The starting design was an 81-residue helical minibinder set against a HicA family toxin from a type II toxin-antitoxin system.

Starting design: PSEQDREESDEMAILRLASAVSSSDSMERGTEFVRRNRLPPEFFDFVREVVEFRKEVEAIKAAAGGGGPAALAAALEAHNQ

Target: MSYRDVARKLATLGCREVPRKGGGSHRKWLNPASGQSTVVPDWGSKDLKTGTVRGVVKQLGLSQIDFDAA

Folding the sequences together gives this model.
Amino acid sequence: MSYRDVARKLATLGCREVPRKGGGSHRKWLNPASGQSTVVPDWGSKDLKTGTVRGVVKQLGLSQIDFDAA
Amino acid sequence: PSEQDREESDEMAILRLASAVSSSDSMERGTEFVRRNRLPPEFFDFVREVVEFRKEVEAIKAAAGGGGPAALAAALEAHNQ
Repeated sequence: MSYRDVARKLATLGCREVPRKGGGSHRKWLNPASGQSTVVPDWGSKDLKTGTVRGVVKQLGLSQIDFDAA
Repeated sequence: PSEQDREESDEMAILRLASAVSSSDSMERGTEFVRRNRLPPEFFDFVREVVEFRKEVEAIKAAAGGGGPAALAAALEAHNQ
């Protein structure tokens, strides 16, 4: 799944993006429910690696089952 | 099973290590990881980005005043405007 797919699922689960202040290929995300945050690589239409996506879900304090279902 | 079983990217490893320590220690911890693992030099810029983001999140949390998830969400919305 690409960044767009990941971002849509994160937003559905209540996470919100923090706007970038500088240039970079990493988007900043915060989960208000857990108070946890992470960065997500934005590779455009190129799929992110499964381990990267799994790491994002863990770093935000989300359930992998809930993320997969979103 | 192989190196694919590892799957954690270097970016995610840096994030995990930085989040485990104080913000003042996170620069040193991240920088050491880049050096120890001989990562390309652009990863030093990534470490700095992670440290700055951590400071930004701490500011958002401070604005929420410890009011829980709803207060944090409101503080984040205000920050993003």

Helix 3 of the binder lay across the target's strands, with F46 against target H26 and V39, and F53 among target V18, K28, S37, T38 and V39. Helix 1 brought M12 and L15 to the interface, while helix 4 ran along the target loops bearing R16, P19 and P32. All structures and changes in binding described here were computed, not measured. Each variant was compared with the reference, the best design up to that point.

The first variant, E49S, shortened a helix 3 glutamate that only grazed target H26. With E49S, the binder was predicted to grip the target about as well as before. The serine hydrogen-bonded to H26 and the pose shifted, with helix 1 gaining contacts at target W43, K46 and K49 but losing others at G55 and V39. These may have cancelled out, and the starting design remained the reference.

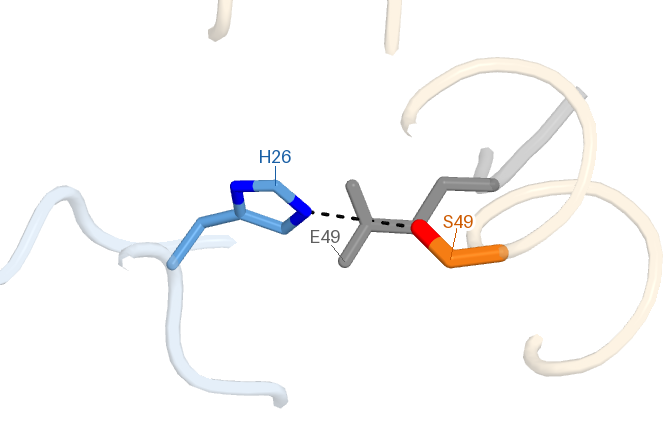
E49S beside target H26, with the old side chain in gray, the new one in orange and target residues in blue. The close-ups each come from a single predicted structure, whose polar contacts are dashed; the text goes by what most predictions agree on, which may be fewer bonds.

F53M, P69A and L76K together altered the helix 3 ring lying on the target's strands, a helix 4 proline against target A33, and a leucine against target R16 and L30. The prediction flagged a possible large loss of affinity. The variant could not be placed reliably. Losing both an aromatic ring and a leucine, with lysine arriving near R16, was a plausible cause, although the effects were not separated.

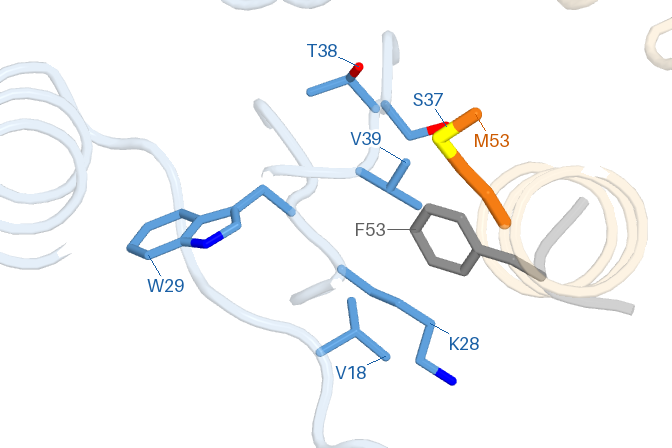
F53M near target V18, K28, S37 and V39, with the variant laid onto the earlier design's pose.

E7Y, L15W and F53I replaced a helix 1 glutamate paired with target R54, the leucine resting on target V39, and the same phenylalanine. Against the reference, predicted binding was weaker. Y7 met target W43, and W15 spread over target S37, T38, V39 and Q59, but I53 kept only K28 and V39 as partners. The isoleucine's smaller footprint or the lost salt bridge may have outweighed the added contacts.

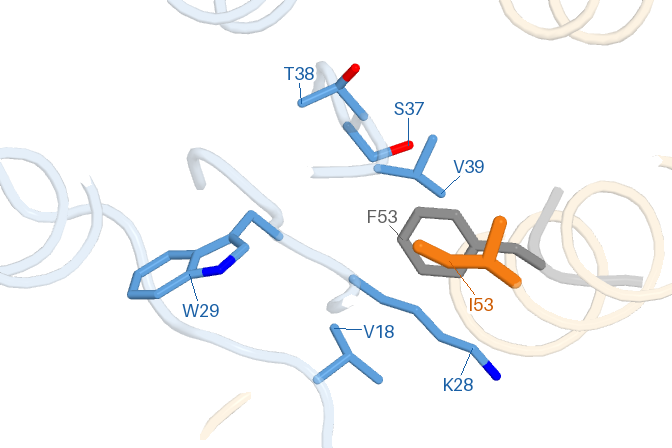
F53I among target V18, K28, S37, T38 and V39.

S23V changed a helix 2 serine that had no lasting contact with the target. Modelled affinity improved over the reference. The valine did not engage the target either, although binder E77 gained a salt bridge to target R16. The contacts gave no direct explanation, so an effect on the binder's own packing was only a possibility. S23V was carried forward.

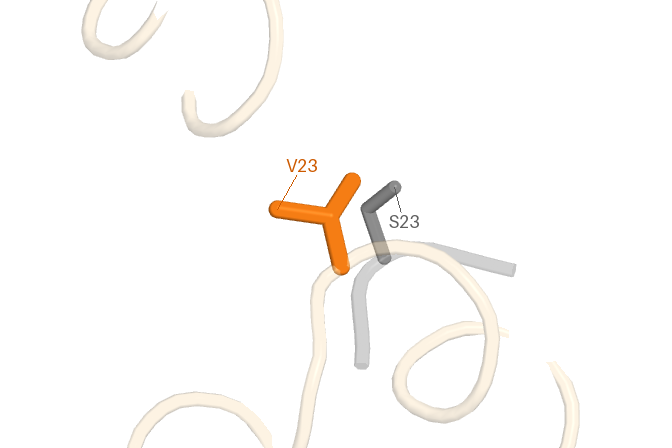
S23V, with no target residue close enough to be drawn.

V57F put a ring in place of a helix 3 valine that lightly brushed target L30 and S37. Swapping it in was predicted to leave a far weaker binder. F57 pressed against both residues, but binder K61 lost its contact with target G35, including the backbone hydrogen bond. The site probably had too little room to take the ring without disturbing its neighbours.

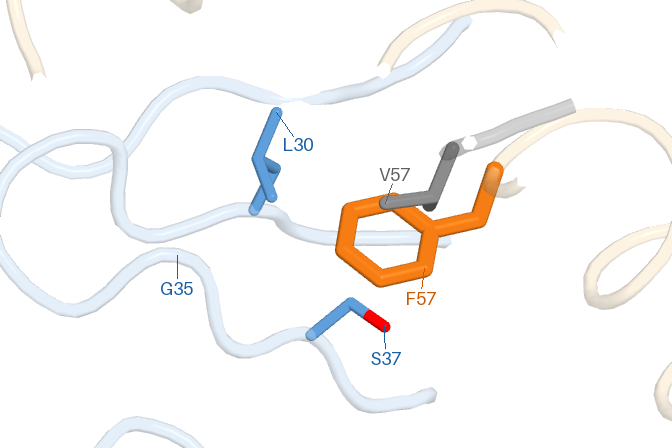
V57F beside target L30, G35 and S37.

V57R gave that same valine, at the edge of target L30 and S37, a long, charged replacement. With V57R, the binder was expected to grip the target far worse. No dependable pose emerged. Together with V57F, this suggested a limit on size, with the added cost here of bringing a charge next to a leucine.

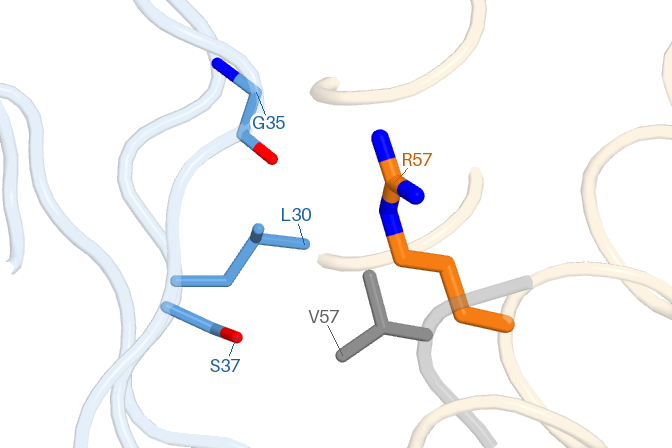
V57R near target L30, G35 and S37, with the variant laid onto the earlier design's pose.

L15P introduced proline into helix 1, where leucine had leaned on target V39. The computed result flagged a possible loss of affinity. The pose moved, and P15 settled against target G55 and V56 as binder M12 left them. The bridge from binder E77 to target R16 also disappeared. Proline lacks the backbone hydrogen that a helix needs, so distortion of helix 1 was a likely cause.

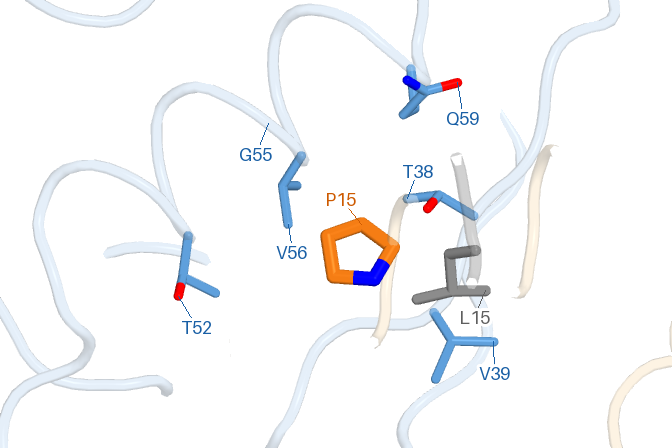
L15P near target V39, G55 and V56, with the old binder laid onto the new pose.

L15K, E56D and P69K changed the leucine on target V39, the helix 3 glutamate paired with target K28, and the proline on target A33. Relative to the reference, modelled binding was far weaker. In a shifted pose, K69 still met A33, but K15 only skimmed the target and D56 no longer paired with K28. Aspartate keeps the charge but is one carbon shorter, so insufficient reach may have contributed.

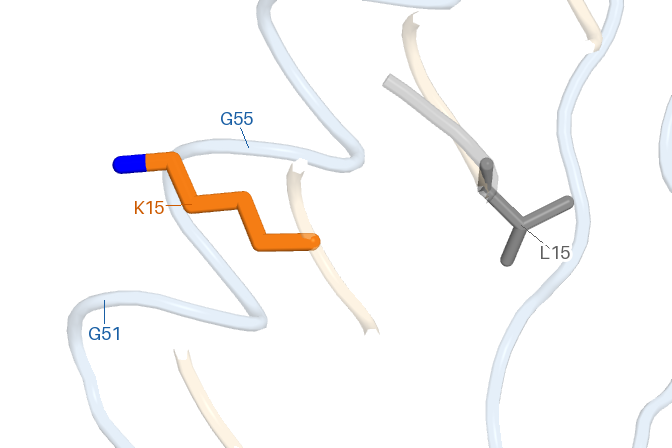
L15K near target G51 and G55, with the old binder laid onto the new pose.

N80F replaced a helix 4 asparagine that touched target P19 and hydrogen-bonded to the backbone of target E17. Predicted affinity declined from the reference. The ring lay against target V18 and P19 but could not make the backbone bond, and the extra nonpolar contact apparently did not repay that loss.

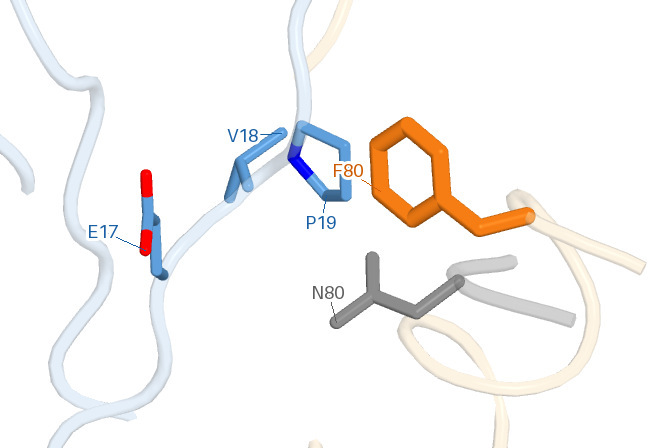
N80F beside target E17, V18 and P19.

A20R placed arginine at a helix 1 position with no persistent target contact. The swap was predicted to leave an equally good binder. R20 found no steady partner on the target, which probably explained why its size and charge mattered so little. It was not kept.

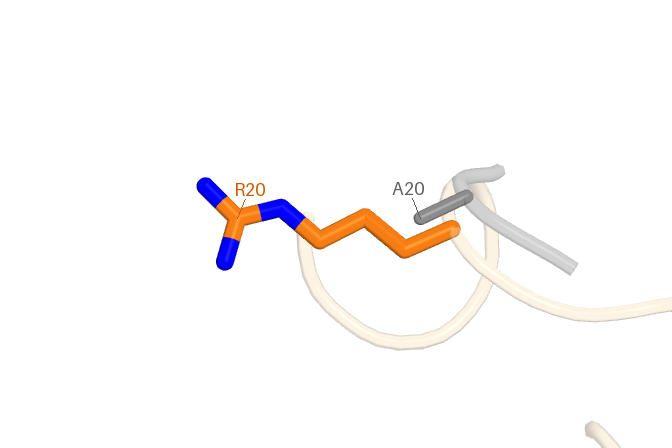
A20R, with no target residue near enough to be shown.

L76F enlarged the helix 4 leucine that sat against target R16 and L30. With L76F, the modelled grip on the target was far worse. The ring kept both partners and also reached target E17 and V18, so the contacts alone did not explain the drop. A rigid ring may have fitted poorly in a space suited to leucine.

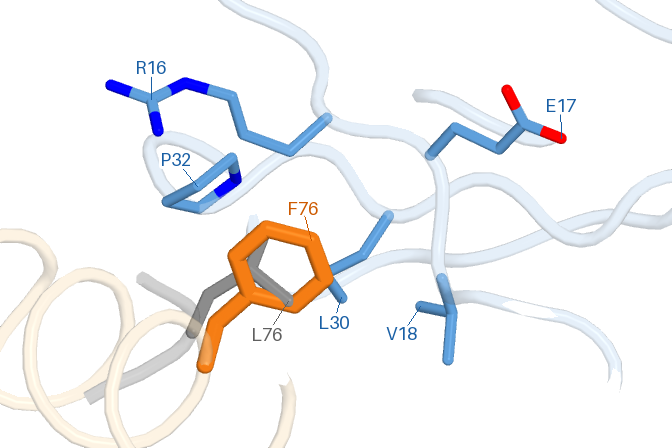
L76F among target R16, E17, V18, L30 and P32.

F53E put an acid in place of the ring covering target V18, K28, S37 and T38. The prediction flagged a possible large affinity loss, and the binder could not be positioned with confidence. Although K28 offered a positive charge nearby, this patch seemed to need broad nonpolar cover, which a lysine's hydrocarbon stem can also accept. Burying glutamate there would mean stripping water from its charge.

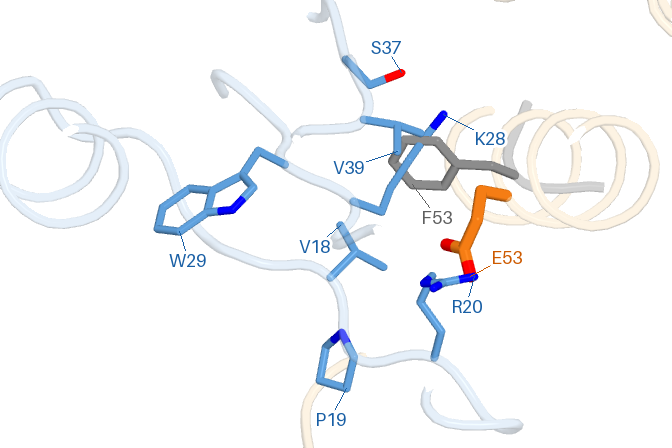
F53E near target V18, K28, S37 and V39.

L15V, S19A and D25E changed the leucine on target V39, a helix 1 serine just reaching target Q59, and a helix 2 aspartate with no steady target partner. Compared with the reference, computed binding was weaker. The pose shifted, with V15 meeting target P41, G55 and V56, and A19 resting on Q59, while E25 stayed unengaged. Binder M12 lost G55 and V56, and binder E77 lost target R16. That rearrangement may have been the cost, but it could not be traced to one substitution.

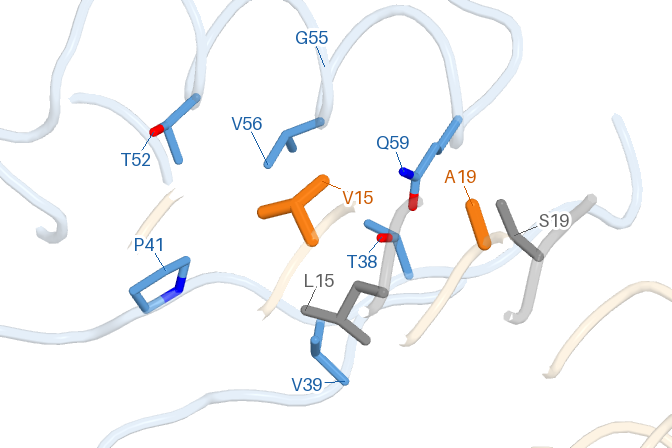
L15V and S19A near target V39, P41, G55, V56 and Q59, with the old binder laid onto the new pose.

S9D added a negative charge to helix 1, where serine had made only glancing contact with target T52. Predicted affinity improved over the reference. D9 nestled against target K49 and T52 and hydrogen-bonded with T52, while binder E11 gained a hydrogen bond to target H26. A short acid probably suited a site offering both a hydroxyl and a lysine. S9D joined S23V in the reference.

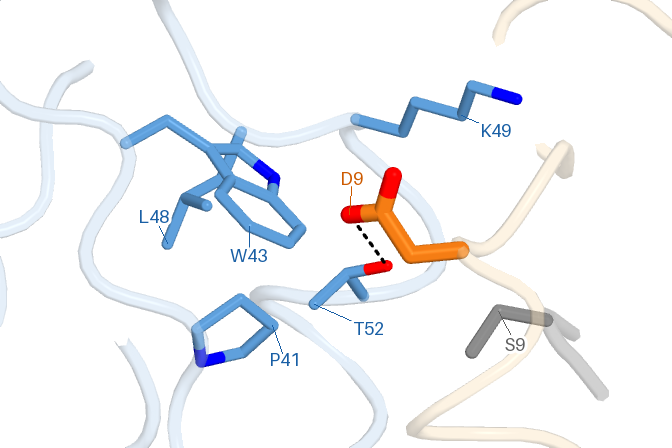
S9D near target W43, L48, K49 and T52.

L15V, A18L and R29E combined a trimming of the leucine on target V39 with changes at positions in helices 1 and 2 that had no regular target contact. Swapping them in was predicted to give a stronger binder. V15 only brushed the target, and L18 and E29 stayed off it. Elsewhere, binder D5 gained a salt bridge to target K46 and M12 moved from target G55 to P41, while F53 lost target V39. The benefit seemed indirect and could not be assigned to L15V, which had also appeared in a variant predicted to be weaker. All three substitutions were carried forward.

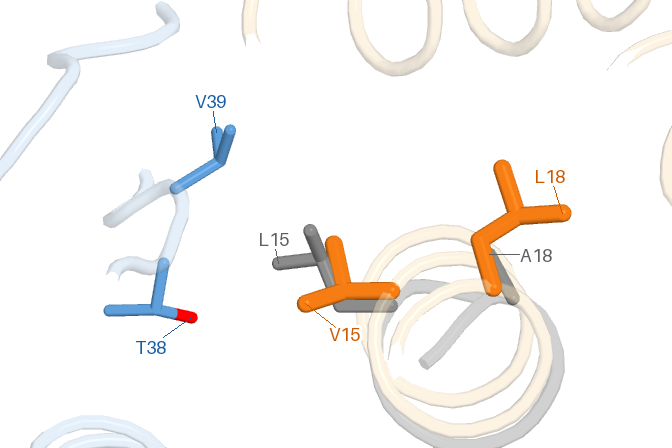
L15V and A18L with target T38 and V39.

D9S restored the original serine, removing an aspartate that by then formed a salt bridge with target K49. With D9S, the binder was predicted to hold the target far less well. S9 made no stable contact, binder E8 lost its hydrogen bonds to target T52 and the K49 backbone, and M12 left target P41. The reversal suggested that D9 anchored the surrounding stretch of helix 1.

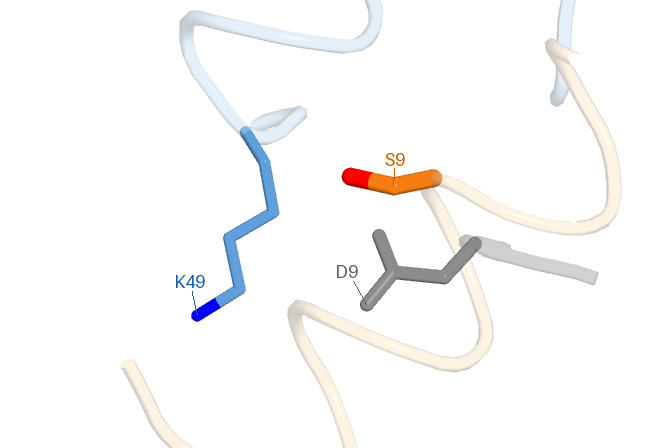
D9S beside target K49.

F46T, F53D and E56K altered the helix 3 face, where F46 covered target H26 and V39, F53 covered target V18, K28 and S37, and E56 paired with K28. The computed result flagged a possible severe loss of affinity. No trustworthy pose was found. Removing both rings and setting a positive charge opposite K28 probably undermined this face, though the share of each was unknown.

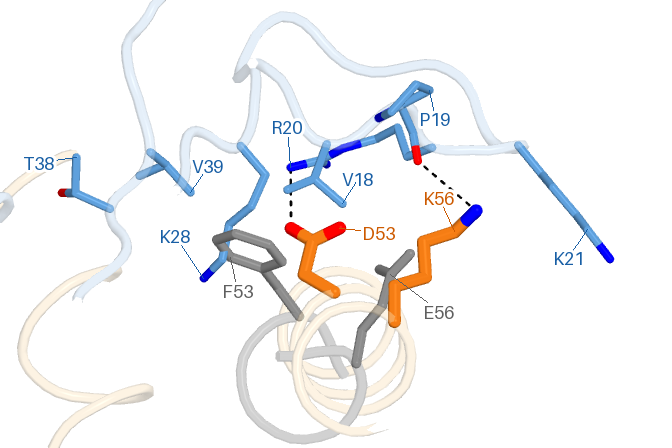
F53D and E56K near target V18, K21, K28 and V39.

D5V, S19Y and A73F replaced a helix 1 aspartate engaging target K46 and K49, a serine then hydrogen-bonded to target Q59, and a helix 4 alanine against target P32. Set against the reference, predicted binding was far weaker. V5 lost touch with the target, Y19 scarcely reached Q59, and F73 lay against target R16 and P32. Binder Q4 and E8 lost hydrogen bonds to the target loop bearing W43, K46 and K49. New contacts from binder E7 and E11 apparently did not compensate, although either added ring could also have hurt.

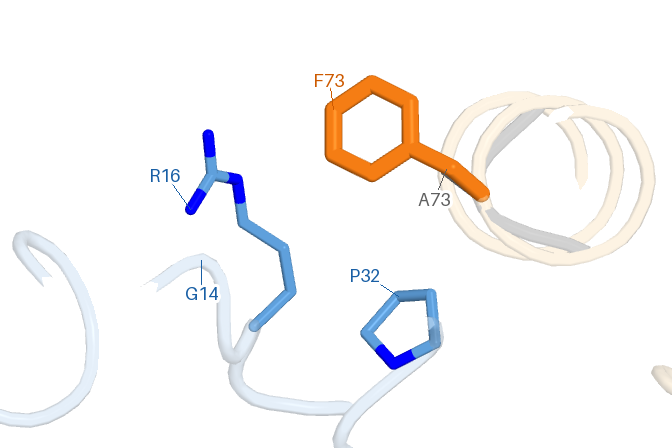
A73F beside target G14, R16 and P32.

The best design overall carried S9D, L15V, A18L, S23V and R29E. It was predicted to bind far better than the starting design, and its interface was modelled with confidence.

Final design: PSEQDREEDDEMAIVRLLSAVSVSDSMEEGTEFVRRNRLPPEFFDFVREVVEFRKEVEAIKAAAGGGGPAALAAALEAHNQ

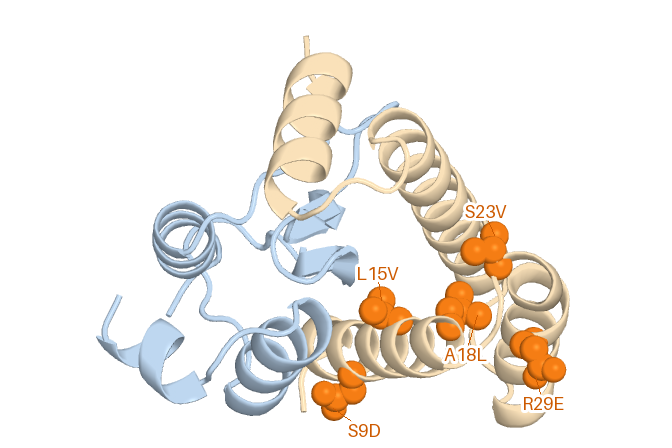
The whole final complex, with the target in pale blue, the binder in pale orange and side chains that differ from the start as orange spheres.

The predictions favored an acidic, polar start to helix 1, with binder D5 paired with target K46, D9 paired with target K49, and E8 hydrogen-bonded to target W43, T52 and the K49 backbone. Aspartate at position 9 had the clearest support, having been both added and removed alone. On helix 3 they favored an aromatic F53 over target V18, K28 and S37. Binder F46 on target H26 and V39, and E56 reaching K28, also appeared worth keeping, though they were changed only in combinations. Helix 4 did best with leucine at 76 and an asparagine at 80 able to bond to the target backbone.

The predictions disfavored bulky residues at binder position 57, phenylalanine at 76 or 80, an acid at 53 and proline at 15. Touching more of the target was no guarantee of better predicted binding, while a change away from the interface, S23V, helped on its own. The favored binder offered acids to the target's K46 and K49 loop and closely fitted nonpolar side chains to its strands, with the hydrogen bonds to its backbone left intact.